Client: How does a binder grip a surface where greasy leucine, methionine and phenylalanine side chains sit among charged ones? My target is a MerR family transcriptional regulator from an unclassified Amycolatopsis.

Target: MADLGNLDDQDYPAFTTGQAAKMLGVQEAFLRSLDTANLVRPHRSEGGHRRYSRRQLTLVVRLREQLDDGHTLAAAARIIGLQDQLTDTQNQLADAENTITDLRAQLDQR

Starting nanobody: QVQLVETGGGSVQAGDSLTLSCAASERNVKIFRMGWYRQVPGKEREPVAALFVNVDLENYADSVEGRFTISRDNAKNTMYLRMSSLKPEDTAVYYCAADTLSLTKDPWNYWGQGTQVTVSS

Modelled complex:
Amino acid sequence: MADLGNLDDQDYPAFTTGQAAKMLGVQEAFLRSLDTANLVRPHRSEGGHRRYSRRQLTLVVRLREQLDDGHTLAAAARIIGLQDQLTDTQNQLADAENTITDLRAQLDQR
Amino acid sequence: QVQLVETGGGSVQAGDSLTLSCAASERNVKIFRMGWYRQVPGKEREPVAALFVNVDLENYADSVEGRFTISRDNAKNTMYLRMSSLKPEDTAVYYCAADTLSLTKDPWNYWGQGTQVTVSS
């Protein structure tokens, strides 16, 4: 399996479908349905086997949580996309606010 | 929220064995994997070993493979690092870490305070 260095790479495709299912507490059929829906598409090994990365497993968990809340799969995917956009926007706002604070401090110092 | 508490560090002689423990207490979050890191003063933390919860997957750094064994007692929610054939080069502060599949840049979201292991010639 992957060595310890690859475990720190969130995009390294380390996990088989069976391993992913067991670690996440989901059925393999569920993982396959996400692949078919183009929502979580694992990498393929040289032997043609599905390999999931840590980042992909995080996305599976996020999707399952939305489904457990009663959303359709399409709605779950949209909610996650909006959450990510919100986070990006909030980070941009924080950066802008820090710049304003720095500029105001400069004006007070003169 | 995850709290990790390491125990079992100490001073030993080269060739000795020592077992570290990491007791985990999580609330409202699931631990995906656990691991051991070590740090020598003036150097960056380096990975030692990791295991994934609920599957038989363990990984070891090349420098410790064959000498160290990582394991977990699910009932006690405690991870262990059994270290044998210790060398002076294994002297470091050993940290327990947990990965809860958060969205952060560093997948290891939670860290213990560390426990010192000193191996004398």

Consultant: It must cover nonpolar groups while leaving charges with partners or water. All structures and outcomes here are inferred by computation, not measured. Numbering is sequential along each chain, with no antibody scheme.

Client: Does K105R make the nanobody bind better?

Consultant: No, predicted binding stays about the same, so the start remains the current lead. In CDR3, K105 hydrogen-bonds through its backbone to target Q10. Arginine keeps the charge but only grazes Q10, suggesting that bond is dispensable.

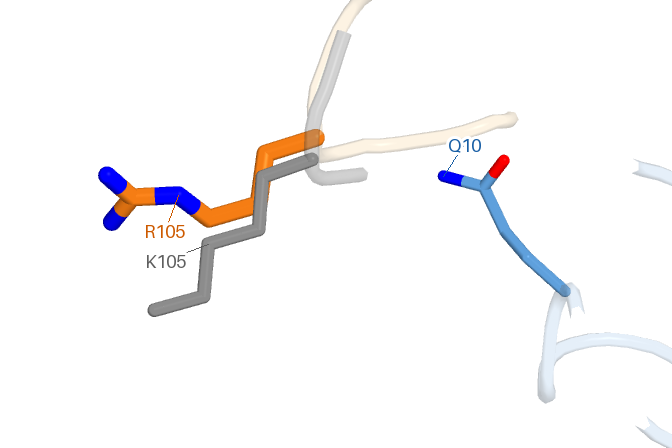
K105R beside target Q10, with the old side chain gray, the new one orange and the target blue. In every panel, a dashed line is a polar contact in that particular model; the description keeps to bonds found in a majority of the models.

Client: How does V53I/K105R compare with the current lead?

Consultant: It is predicted to bind much the same, and is not kept. CDR2 position 53 just brushes target M23 as either valine or isoleucine, and R105 again loses the bond to target Q10.

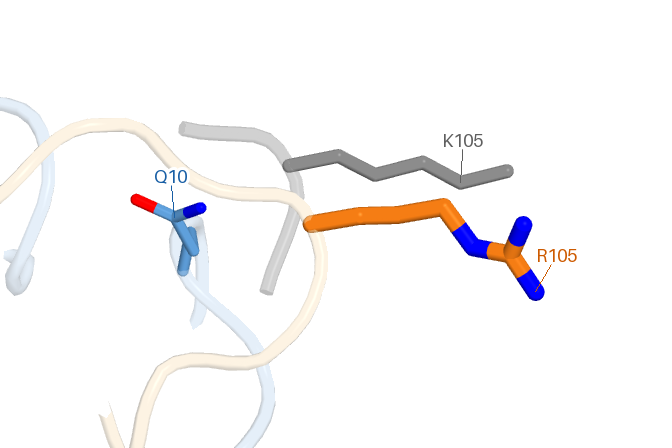
The K105R substitution of this pair, near target Q10.

Client: Say we engineer in L57Y/N59G/D99P/T104W. Gain, loss or no real change?

Consultant: A large predicted loss, with no reliable bound structure. In the lead, CDR2's N59 touches target L4 and L7 and bonds to the A2 backbone, while CDR3's D99 forms a salt bridge with target R54. Glycine and proline cannot supply those side-chain interactions, but the two bulky aromatics may share the blame.

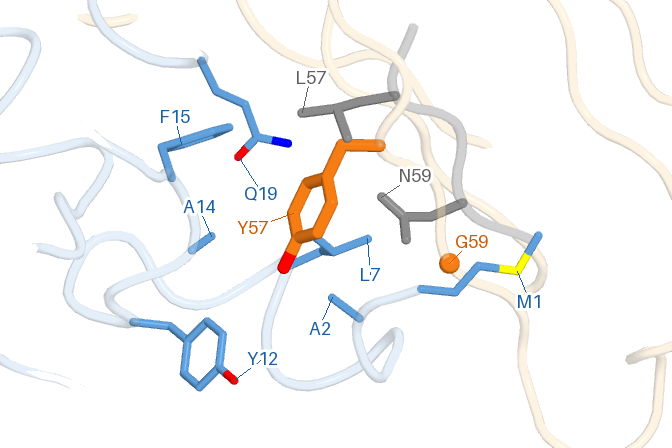
L57Y and N59G with target residues including A2, L7, F15 and Q19.

Client: Would F32R be a gain or a loss?

Consultant: A loss, predicted to be large, and the complex cannot be placed with confidence. F32 in CDR1 rests against target F15, M23 and L57. That nonpolar patch probably offers a charged arginine nothing in return for shedding water.

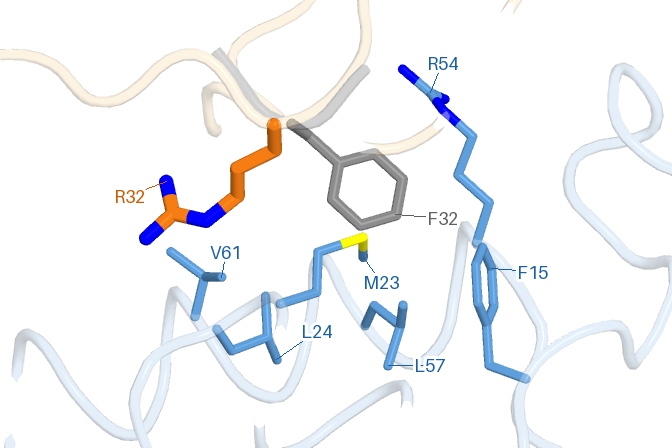
F32R amid target F15, M23, L24, R54, L57 and V61.

Client: If we introduce R33Y, should we expect improvement?

Consultant: Yes, improvement is expected, and this becomes the current lead. CDR1's R33 bonds to the backbone of target L7 but lies near target R54, another positive charge. Tyrosine touches the target only lightly, so relief of repulsion is a plausible reason. Meanwhile, binder F32 trades target F15 and L57 for L24, and binder P107 gains contact with target D8 and Q10.

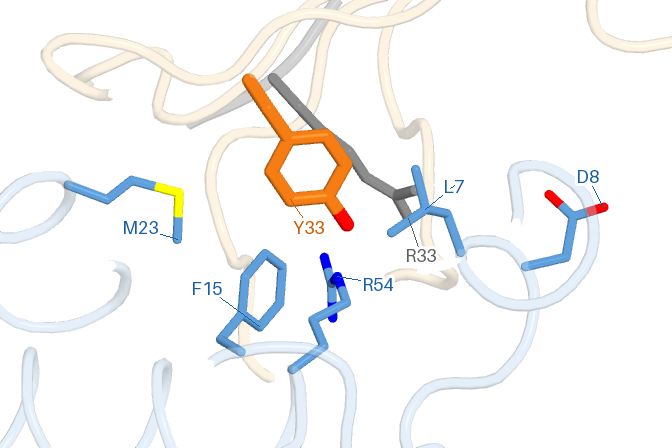
R33Y near target L7, D8, F15, M23 and R54.

Client: Does F32L/Y33H/D106W/W108K make it bind better?

Consultant: No, predicted binding is far worse, with no dependable pose. The lead's F32 lies against target M23, L24 and V61, and its CDR3 W108 covers target L7 and bonds to D8. Losing both rings may be costly, though this round isolates neither.

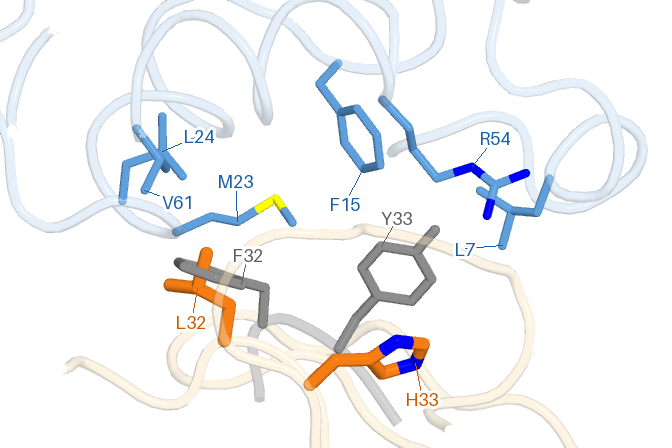
F32L and Y33H with target L7, F15, M23, L24, R54 and V61.

Client: Describe how Y33L/W108L binds compared with the current lead.

Consultant: Far more weakly in the prediction, and its placement is uncertain. Leucine is hydrophobic but lacks tryptophan's broad face for target L7 and its hydrogen-bond donor for D8. Suspicion falls on W108 again, although position 33 changes both times too.

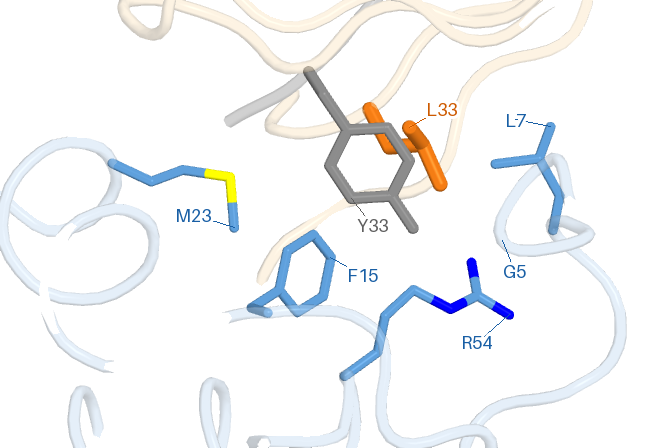
Y33L near target L7, F15, M23 and R54.

Client: Say we build A50V/L101F/D106N/P107I. Gain, loss or no change?

Consultant: A large computed loss, without a trustworthy complex. Binder A50 and D106 hardly reach the target, but CDR3's L101 fits against target R54 and L57, and P107 against D8, Q10 and R54. Extra bulk or the loss of proline's rigidity might upset that loop.

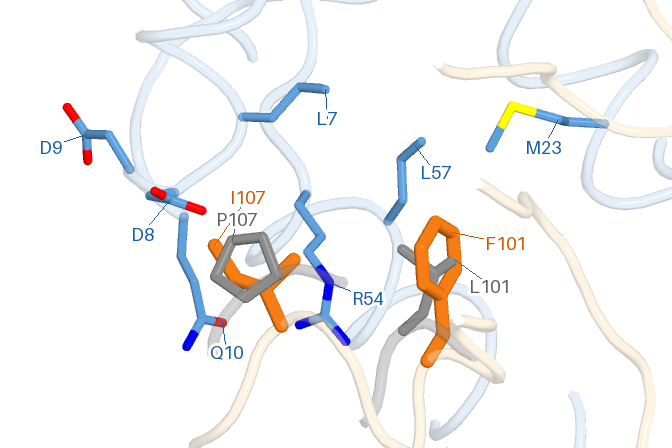
L101F and P107I with target residues including D8, Q10, R54 and L57.

Client: Would P107R alone be a gain or a loss?

Consultant: A large predicted loss. Arginine reaches target L7 and bonds to its backbone, but brings positive charge near target R54. Binder F52 and W108 both lose their hold on L7, so in this sequence arginine may disrupt more than it adds.

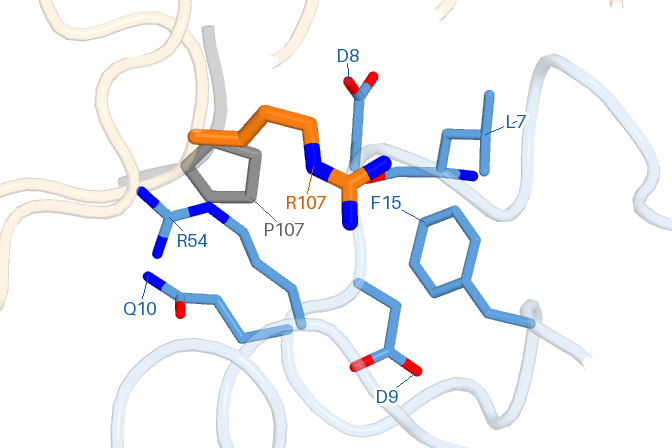
P107R among target residues including L7, D8, Q10 and R54.

Client: Should we expect F52I/N54A/L101S/S102R to improve things?

Consultant: No, expect a steep decline, with no credible docking. This round removes the CDR2 ring that meets target L7, F15 and M23, shrinks L101, and puts arginine where CDR3's backbone bonds to target R54. Any of these could contribute.

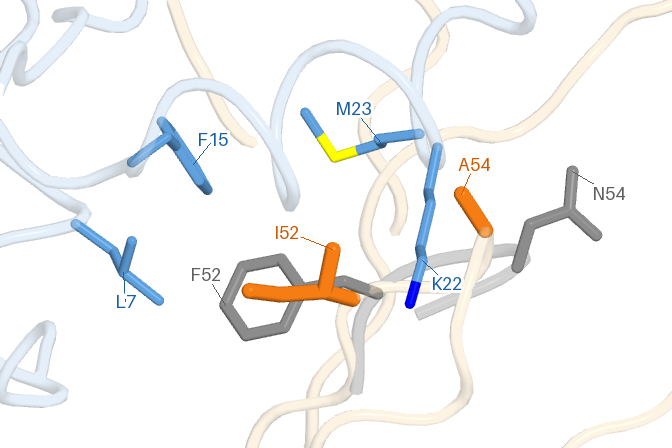
F52I and N54A laid onto the earlier design's pose, with target L7, F15, K22 and M23.

Client: Does K30R improve binding?

Consultant: No, modelled binding is about level, and the lead stands. CDR1's K30 skims target M23, whereas arginine bonds to the backbones of M23 and L24. It also approaches target R64, whose like charge may cancel the benefit.

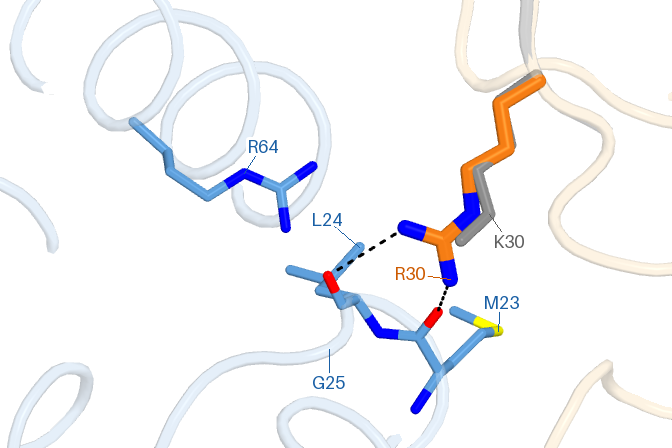
K30R beside target M23, L24, G25 and R64.

Client: How does F52Y/S102A compare?

Consultant: It is predicted to bind more tightly and becomes the current lead. Tyrosine keeps the ring against target L7, F15 and M23, and alanine keeps the backbone bond to target R54. Binder L101 now reaches target V61, and the T104 and K105 backbones bond to target Q10, though other contacts go, including W108's bond to target D8. CDR3 may sit better, but neither substitution can be credited alone.

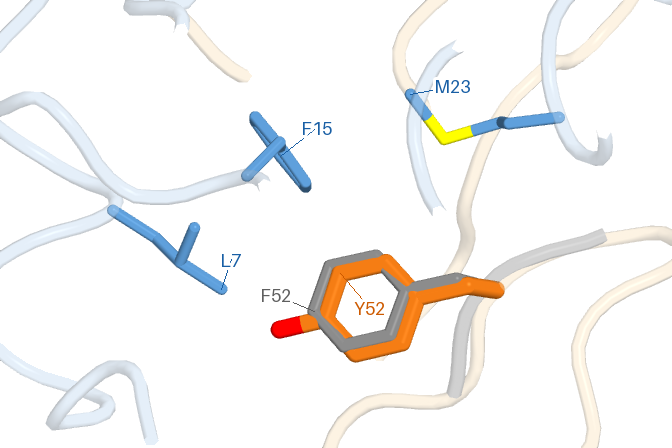
F52Y with target L7, F15 and M23.

Client: Say we add Y33I/V53L/N59Q/P107R. Gain, loss or no real change?

Consultant: A predicted gain, and all four carry forward. I33 still meets target M23, which L53 scarcely touches. Q59 adds target M1 to its L4 contact, and binder Y37 and A50 close onto target L7. R107 bonds to the L7 backbone and lies along target L7, D8 and R54.

P107R alone fares badly in the earlier lead, and its charge is still near R54, so its surroundings seem to matter. Perhaps the smaller residue at 33 makes room, but this round cannot establish that.

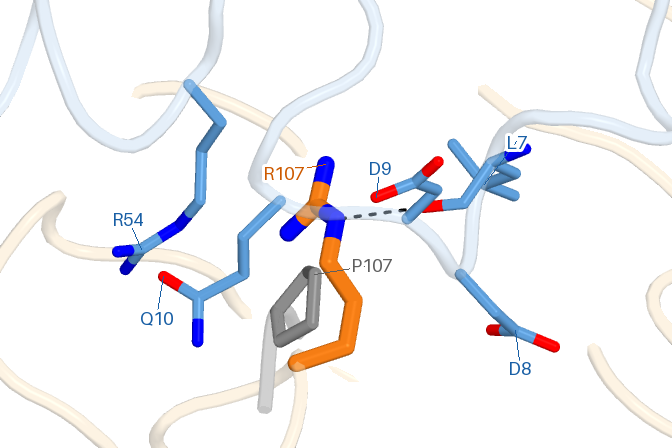
P107R with target L7, D8, D9, Q10 and R54.

Client: Would Q59M/L101Q be a gain or a loss?

Consultant: A large modelled loss, and the binder shifts. L101 nestles against target R54, L57 and V61, while polar glutamine finds no stable contact. Position 59 moves from target M1 and L4 to L7, and binder F32 leaves target M23 and L24. Losing a hydrophobic anchor at 101 is a likely factor, though Q59M may contribute.

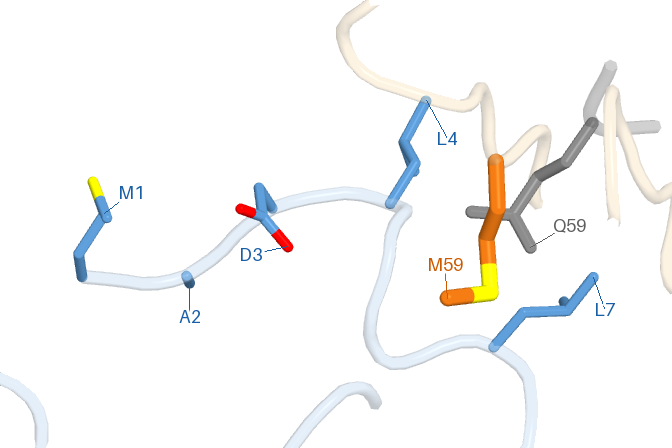
Q59M near target M1, A2, D3, L4 and L7.

Client: If we introduce L103R, should the binder improve?

Consultant: No, expect no meaningful change, so leucine stays. This CDR3 residue gives up target T58 and R62 for salt bridges with target D84 and D88. Such pairs compete with water and may only repay the lost packing.

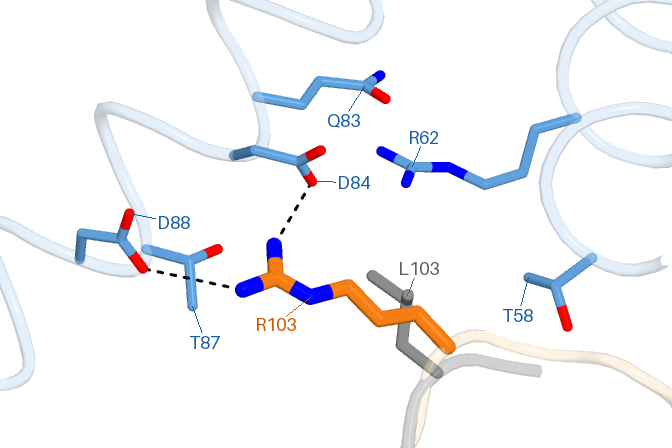
L103R with target residues including T58, R62, D84 and D88.

Client: Does R107N make it bind better?

Consultant: No, it is predicted to bind far worse. Asparagine removes the like charge, keeps the bond to target L7 and adds bonds to D8, Q10 and R54. However, it no longer packs against L7, binder L101 loses its packing and A102 its bond with target R54, and L103 leaves target T58. The extra hydrogen bonds apparently cannot make up for a loosened CDR3.

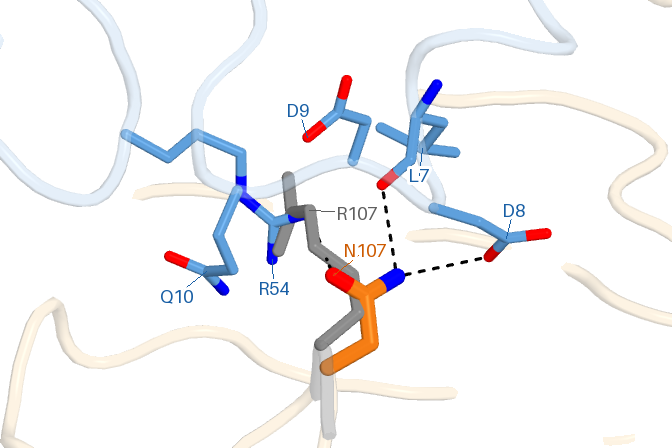
R107N with target L7, D8, D9, Q10 and R54.

Client: Which design comes out best overall?

Consultant: The one carrying R33I/F52Y/V53L/N59Q/S102A/P107R, predicted to bind far better than the start.

Final sequence: QVQLVETGGGSVQAGDSLTLSCAASERNVKIFIMGWYRQVPGKEREPVAALYLNVDLEQYADSVEGRFTISRDNAKNTMYLRMSSLKPEDTAVYYCAADTLALTKDRWNYWGQGTQVTVSS

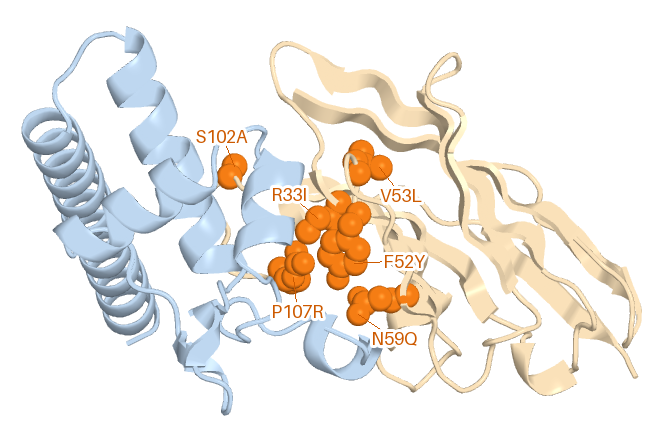
The final complex, with the target pale blue, the binder pale orange and side chains that differ from the start as orange spheres.

Client: So what does this target want from a binder?

Consultant: The predictions favor nonpolar cover for its hydrophobic patches: F32 and an uncharged residue at 33 over target M23, an aromatic at 52 against target F15, W108 on target L7, and L101 against target L57 and V61. Around these, the best design pairs D99 with target R54, framework Y37 with target D8, Q59 with target M1 and L4, and the CDR3 backbone with target Q10, R54 and T58. Most of that rests on contacts or combined substitutions.

Positions 30, 103 and 105 accept arginine without predicted benefit, while at 107 it is favored only alongside other changes. The predictions argue against arginine at 32, against stripping away the large hydrophobic side chains, and against adding hydrogen bonds at the expense of CDR3's packing.